The target is a bacterial DUF2188 domain-containing protein.

Target sequence: MASREQNEHKFTHWVTLPGGGRRYWLEISGRHGWYARYVKEVDATEQTTRFCQEIYNPSGELVEVHEKFPTDKGHRKVR

Starting minibinder sequence: QSVDDVLDEFAARAESPAKRRVYRAIKRYAKENGIDISAKKLRLFLEVAKDQPPKVLFRTFKYLFGVGQ

Predicted starting complex, target first:
Amino acid sequence: MASREQNEHKFTHWVTLPGGGRRYWLEISGRHGWYARYVKEVDATEQTTRFCQEIYNPSGELVEVHEKFPTDKGHRKVR
Amino acid sequence: QSVDDVLDEFAARAESPAKRRVYRAIKRYAKENGIDISAKKLRLFLEVAKDQPPKVLFRTFKYLFGVGQ
């Protein structure tokens, strides 16, 4: 369970969401123009509601997405 | 701080044997293939990627930093 301070230190960008939550993100550059984007969304109490890894190729096209739902690991029913 | 030191640290605190094996596999892959990544960038990557499943973690490392892209 991460605090707001921990999330701000780990993720360098964020915006406020309707309802008082936040969306954090961080991009990590790889080689030859590849990069990953890590997106974390939290509710107003800073509880994680979504965590997603996106992989982009050098052309900026999304090639893989891995979404994780942190509620009750392995029991979360998703959309 | 070296790349090896970072990977040893994550392996030592790994949440499962499967995850520990992945960190060791990344270490071997990076050494065998001369992967050019700073220890700082590797730590940043591992801190955000560690919650991914073992196979995803290694595949992502190879996408971003591996050979044969």

All structures here, and every verdict on whether binding rises, falls or holds, are computed rather than measured.

## Step 1: Lysine at 63

Carrying lysine in place of Tyr63, the binder is predicted to bind worse than the starting design, which remains the current lead. The tyrosine, on the binder's fourth helix, lies against target Trp34, Ile55 and Glu64 and hydrogen-bonds to that glutamate. The lysine variant cannot be placed reliably, suggesting that a possible charge pair is a poor exchange for aromatic packing.

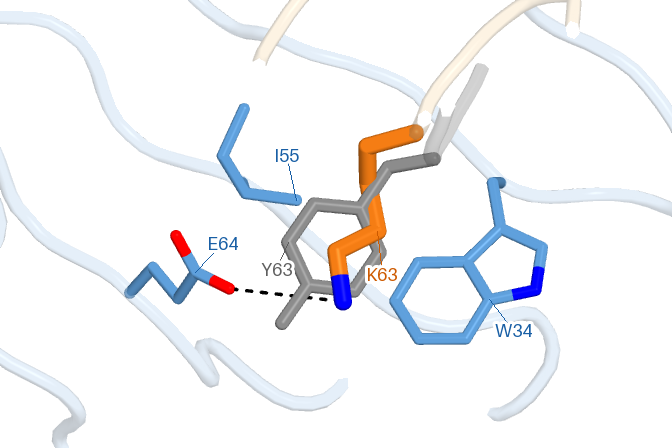
Lysine (orange) in place of binder Tyr63 (gray), with target Trp34, Ile55 and Glu64 in blue. Each close-up shows one of several predicted models, with close polar atoms joined by dashes; some don't hold up in repeat predictions, and the text doesn't count them.

## Step 2: Glutamate at 56

With glutamate in place of Val56, the binder's predicted engagement with the target fades sharply. This fourth-helix valine rests on target His66, and the variant finds no dependable bound position. Burying a charge where a small nonpolar group fits is probably costly, and valine stays.

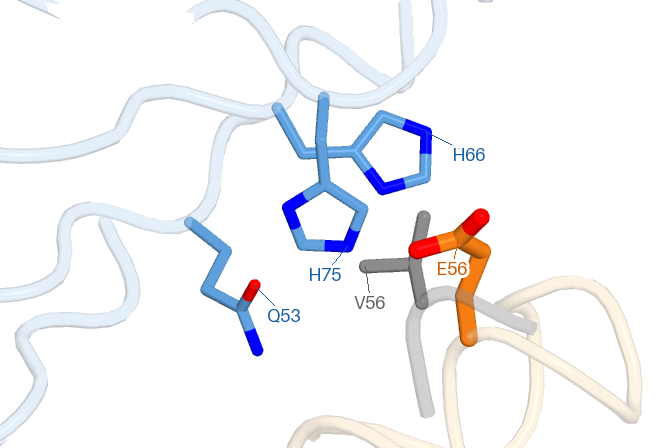
Glutamate in place of binder Val56, with target Gln53, His66 and His75.

## Step 3: Serine at 60

With serine in place of Thr60, computed affinity moves upward, and the variant becomes the current lead. Either hydroxyl hydrogen-bonds from the fourth helix to target Gln53, but serine gives up threonine's packing against target Gln53 and Ile55. Binder Gly66 also loses a backbone hydrogen bond to target Arg31. These losses do not explain the gain, though threonine's methyl group may have crowded the site.

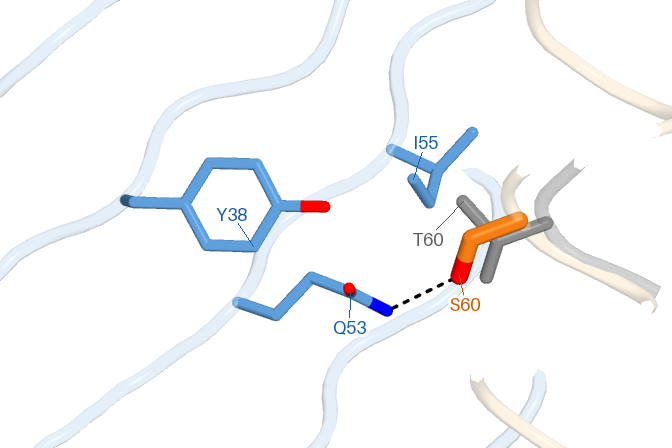
Serine in place of binder Thr60, with target Tyr38, Gln53 and Ile55.

## Step 4: Glutamine at 44

Once glutamine stands in place of Leu44, binding is expected to increase relative to the current lead, so the substitution is kept. On the third helix, leucine touches target Leu26 and Ile28, whereas glutamine touches only Leu26. Binder Lys41 also loses its hydrogen bond to target Ser29. The contacts offer no clear cause, but an amide may suit a partly exposed position.

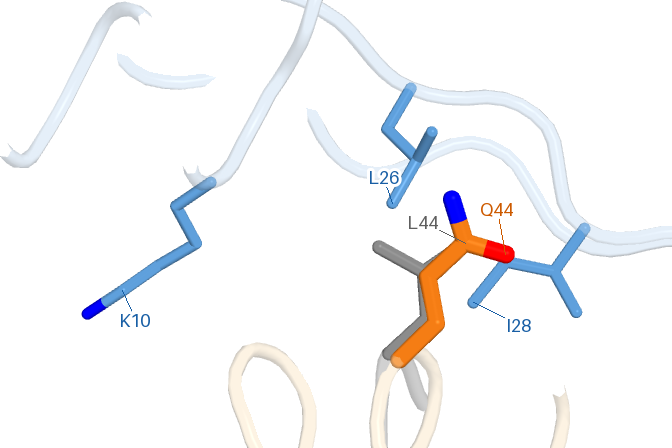
Glutamine in place of binder Leu44, with target Lys10, Leu26 and Ile28.

## Step 5: Tryptophan at 63

Carrying tryptophan in place of Tyr63, the binder is predicted to bind far worse than the current lead. Tryptophan still meets target Trp34, Ile55 and Glu64, and even hydrogen-bonds to the glutamate. However, binder Phe65 loses a backbone hydrogen bond to target Arg31, so the larger ring may displace the end of the helix. Tyrosine is retained.

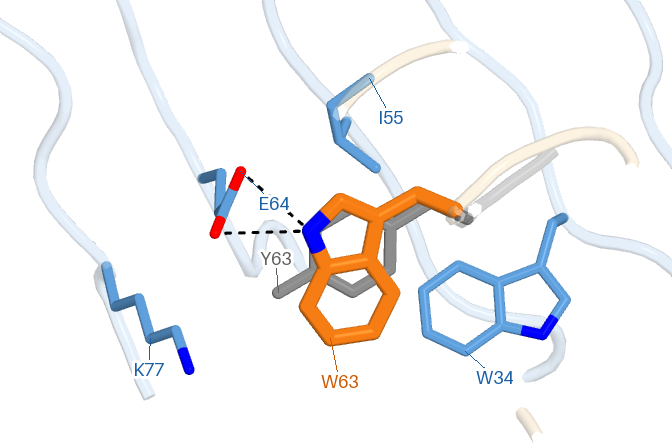
Tryptophan in place of binder Tyr63, with target Trp34, Ile55 and Glu64.

## Step 6: Lysine at 59

With lysine in place of Arg59, modelled engagement weakens, so arginine stays. Both form a salt bridge from the fourth helix to target Glu64, but only arginine also packs against it, perhaps thanks to its broad, flat tip. Elsewhere, binder Asp51 gains a salt bridge to target Lys10, while binder Ala49 leaves target Tyr38.

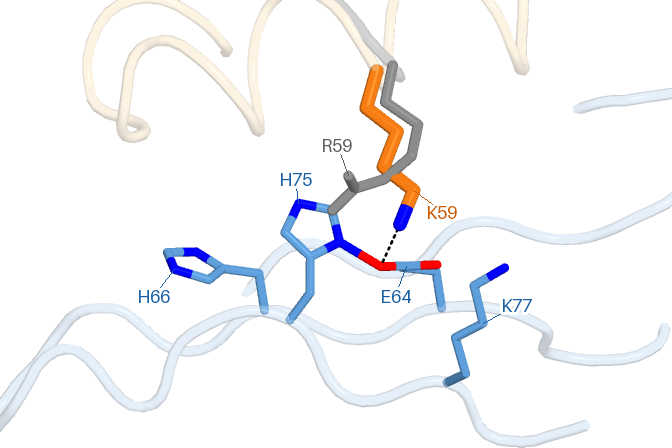
Lysine in place of binder Arg59, with target Glu64, His66 and His75.

## Step 7: Methionine at 49

With methionine in place of Ala49, predicted affinity moves steeply downward. The alanine, on the third helix, sits against target Tyr38, and no trustworthy complex emerges with methionine. There may be too little room for a long side chain, and the current lead keeps alanine.

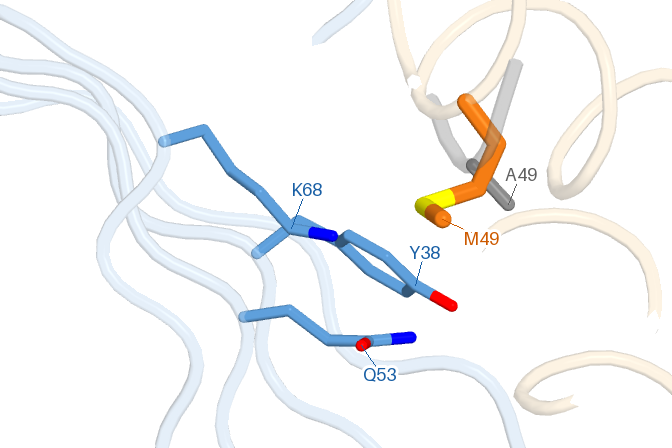
Methionine in place of binder Ala49, with target Tyr38, Gln53 and Lys68.

## Step 8: Aspartate at 52

Once aspartate is in place of Gln52, binding is expected to decrease greatly. From the loop between the third and fourth helices, glutamine contacts target Phe51, Gln53 and His66. Aspartate keeps only His66 and adds a salt bridge to target Lys68.

The neighbours shift too. Binder Val48 exchanges target Phe11 and Leu26 for a backbone hydrogen bond to Lys68, binder Ala49 leaves target Tyr38, and binder Val56 and Arg59 reach target His75. The new contacts apparently cannot repay the lost packing, and the substitution is dropped.

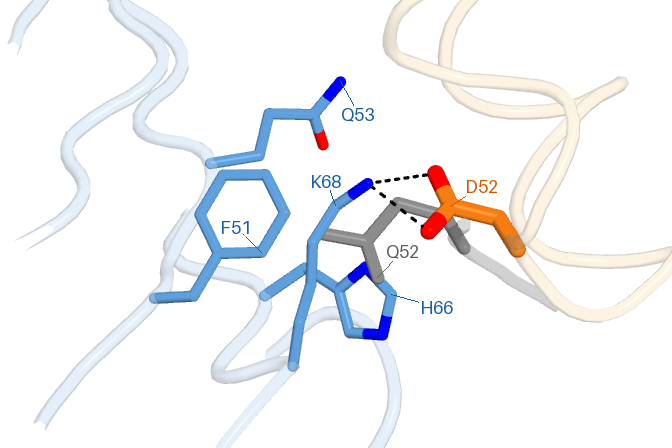
Aspartate in place of binder Gln52, with target Phe51, Gln53, His66 and Lys68.

## Step 9: Phenylalanine at 63

Carrying phenylalanine in place of Tyr63, the binder is predicted to bind worse than the current lead. The ring still covers target Trp34 and Ile55 but no longer reaches Glu64. Tyrosine is kept, and its hydroxyl seems useful, although its hydrogen bond to that glutamate appears in only some models.

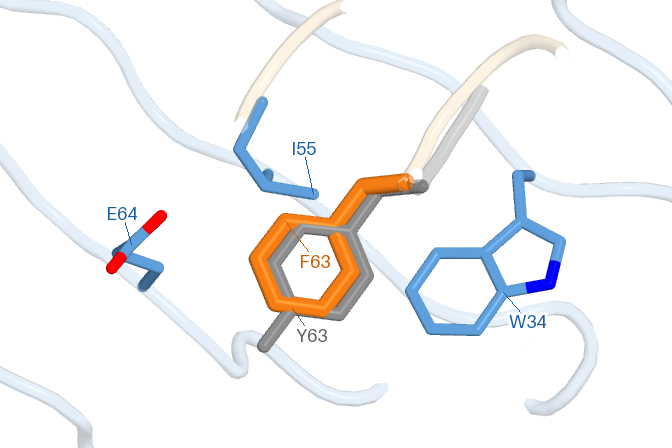
Phenylalanine in place of binder Tyr63, with target Trp34, Ile55 and Glu64.

## Step 10: Arginine at 41

With arginine in place of Lys41, computed engagement fades markedly. In this comparison, both residues hydrogen-bond from the third helix to the backbone of target Ser29. Binder Ala49 loses touch with target Tyr38, but that hardly explains so large a drop. Lysine stays.

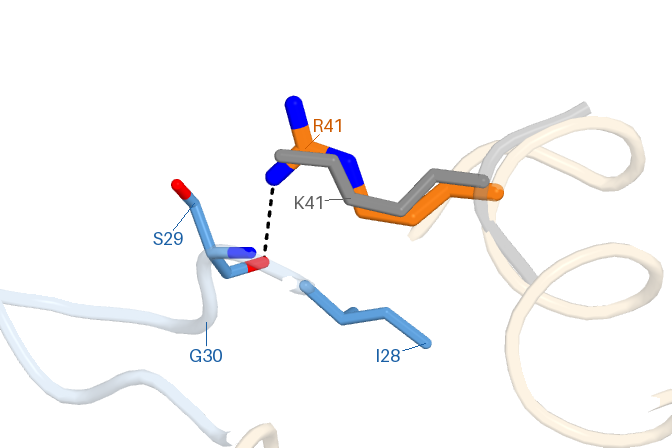
Arginine in place of binder Lys41, with target Ile28, Ser29 and Gly30.

## Step 11: Leucine at 52

With leucine in place of Gln52, predicted affinity moves upward, and this variant becomes the current lead. Leucine meets the same target residues, Phe51, Gln53 and His66, and its nonpolar surface probably suits the two rings better than glutamine or aspartate does. Binder Gln44 gains contact with target Ile28 as binder Phe45 loses it. Binder Leu64 also reaches target Ile55, while binder Ala49 parts from target Tyr38.

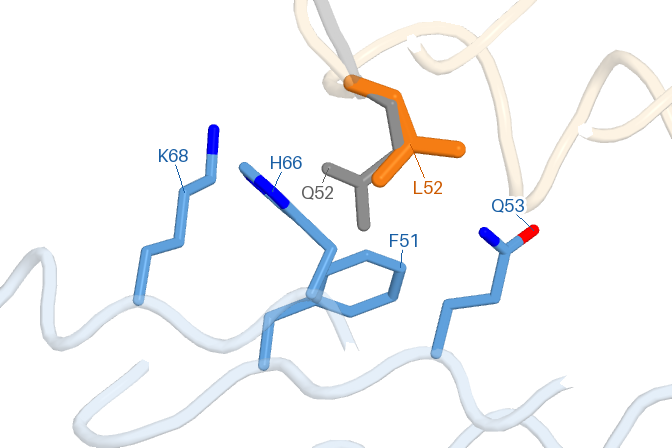
Leucine in place of binder Gln52, with target Phe51, Gln53 and His66.

## Step 12: Glutamate at 5

Once glutamate is in place of Asp5, binding is expected to stay about level with the current lead. Neither acid makes a lasting target contact from the first helix, which probably explains the indifference. The substitution is not carried forward.

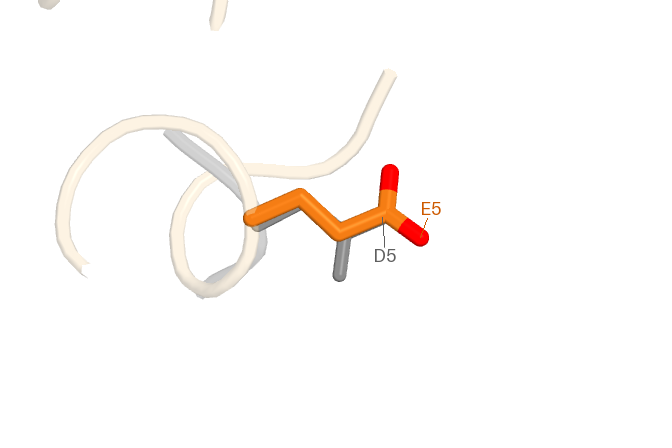
Glutamate in place of binder Asp5, with no target residue close enough to show.

## Step 13: Phenylalanine at 46

Carrying phenylalanine in place of Leu46, the binder is predicted to bind much like the current lead. Although the third helix lies at the interface, neither side chain consistently touches the target, so this position may face away. Leucine remains.

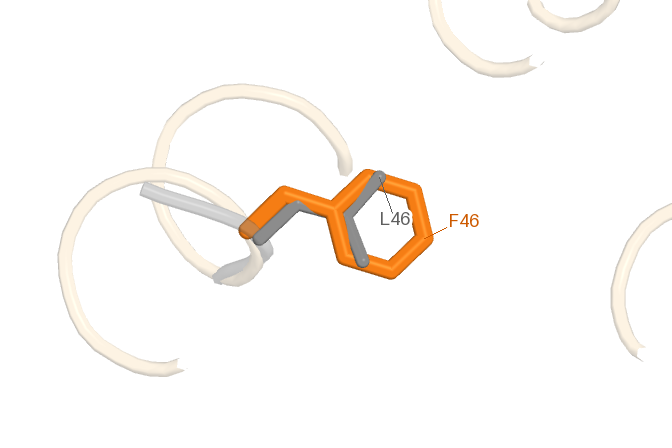
Phenylalanine in place of binder Leu46, with no target residue nearby.

## Step 14: Methionine at 65

With methionine in place of Phe65, modelled engagement falls away sharply. Phenylalanine, at the end of the fourth helix, lies over target Gly30, while the variant's placement is uncertain. Glycine leaves its backbone accessible, and a flat ring may cover it better than a flexible chain. Phenylalanine is kept.

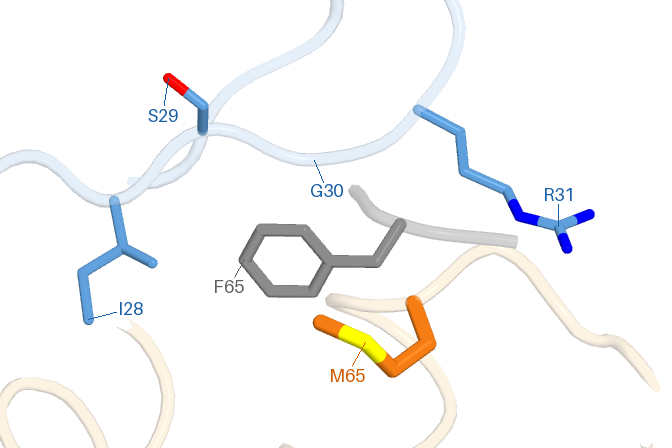
Methionine in place of binder Phe65, with target Ile28, Ser29, Gly30 and Arg31.

## Step 15: Alanine at 64

With alanine in place of Leu64, computed affinity moves far downward, so leucine stays. This fourth-helix residue nestles among target Trp34, Tyr35, Ala36 and Ile55, and its backbone hydrogen-bonds to that of target Arg31. Alanine yields no convincing bound arrangement, probably because a methyl group cannot fill that space.

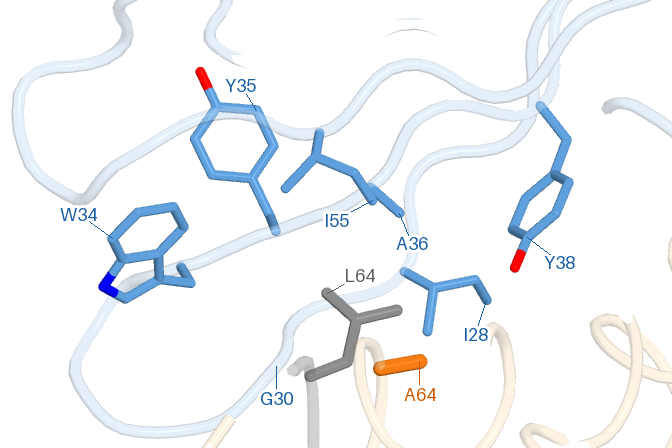
Alanine in place of binder Leu64, with target Trp34, Tyr35, Ala36 and Ile55.

## Step 16: Threonine at 56

Once threonine is in place of Val56, binding is expected to hold roughly level, and the current lead keeps valine. The two have similar branched shapes, and both rest on target His66. Together with the glutamate result, this suggests that the site accepts some polarity in a compact, uncharged side chain.

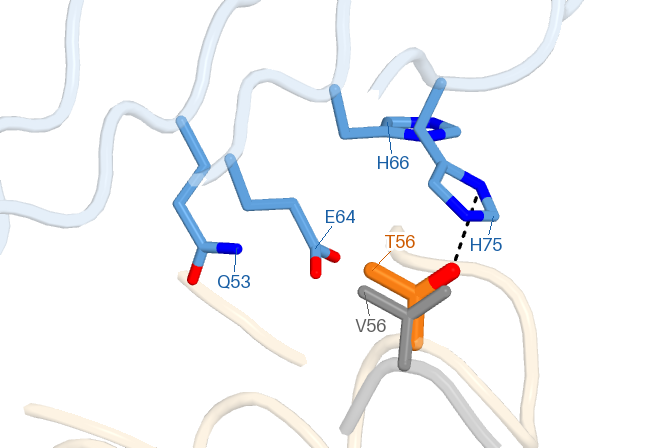
Threonine in place of binder Val56, with target Gln53, Glu64 and His66.

## The resulting design

The best design combines serine in place of Thr60, glutamine in place of Leu44 and leucine in place of Gln52. It is predicted to bind far better than the starting design, with a confidently modelled interface.

Final sequence: QSVDDVLDEFAARAESPAKRRVYRAIKRYAKENGIDISAKKLRQFLEVAKDLPPKVLFRSFKYLFGVGQ

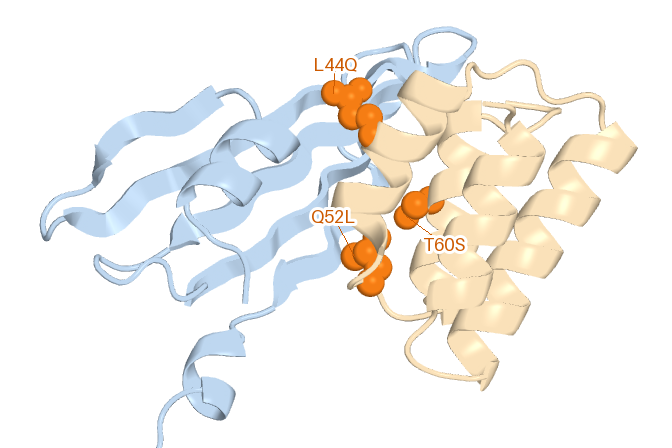
The final complex, with the target pale blue, the binder pale orange and the substituted side chains as orange spheres.

## What this target wants

The predictions favor a fourth helix that presents Tyr63 and Leu64 to the hydrophobic patch around target Trp34 and Ile55, with binder Phe65 covering target Gly30. On the same helix, they prefer a small hydroxyl side chain at 60 for target Gln53, arginine at 59 for target Glu64, and a compact, neutral residue at 56 for target His66. Elsewhere on the binder, they favor leucine at 52 against the target's Phe51 and His66 rings, glutamine at 44 beside target Leu26 and Ile28, lysine at 41 for the backbone of target Ser29, and a small residue at 49.

They argue against acids at binder positions 52 and 56, methionine at 49 or 65, and shortening Leu64 to alanine. Even conservative substitutions at 41, 59 and 63 lower predicted binding. Fit appears to matter more than adding contacts, since a new salt bridge or hydrogen bond can accompany a predicted loss.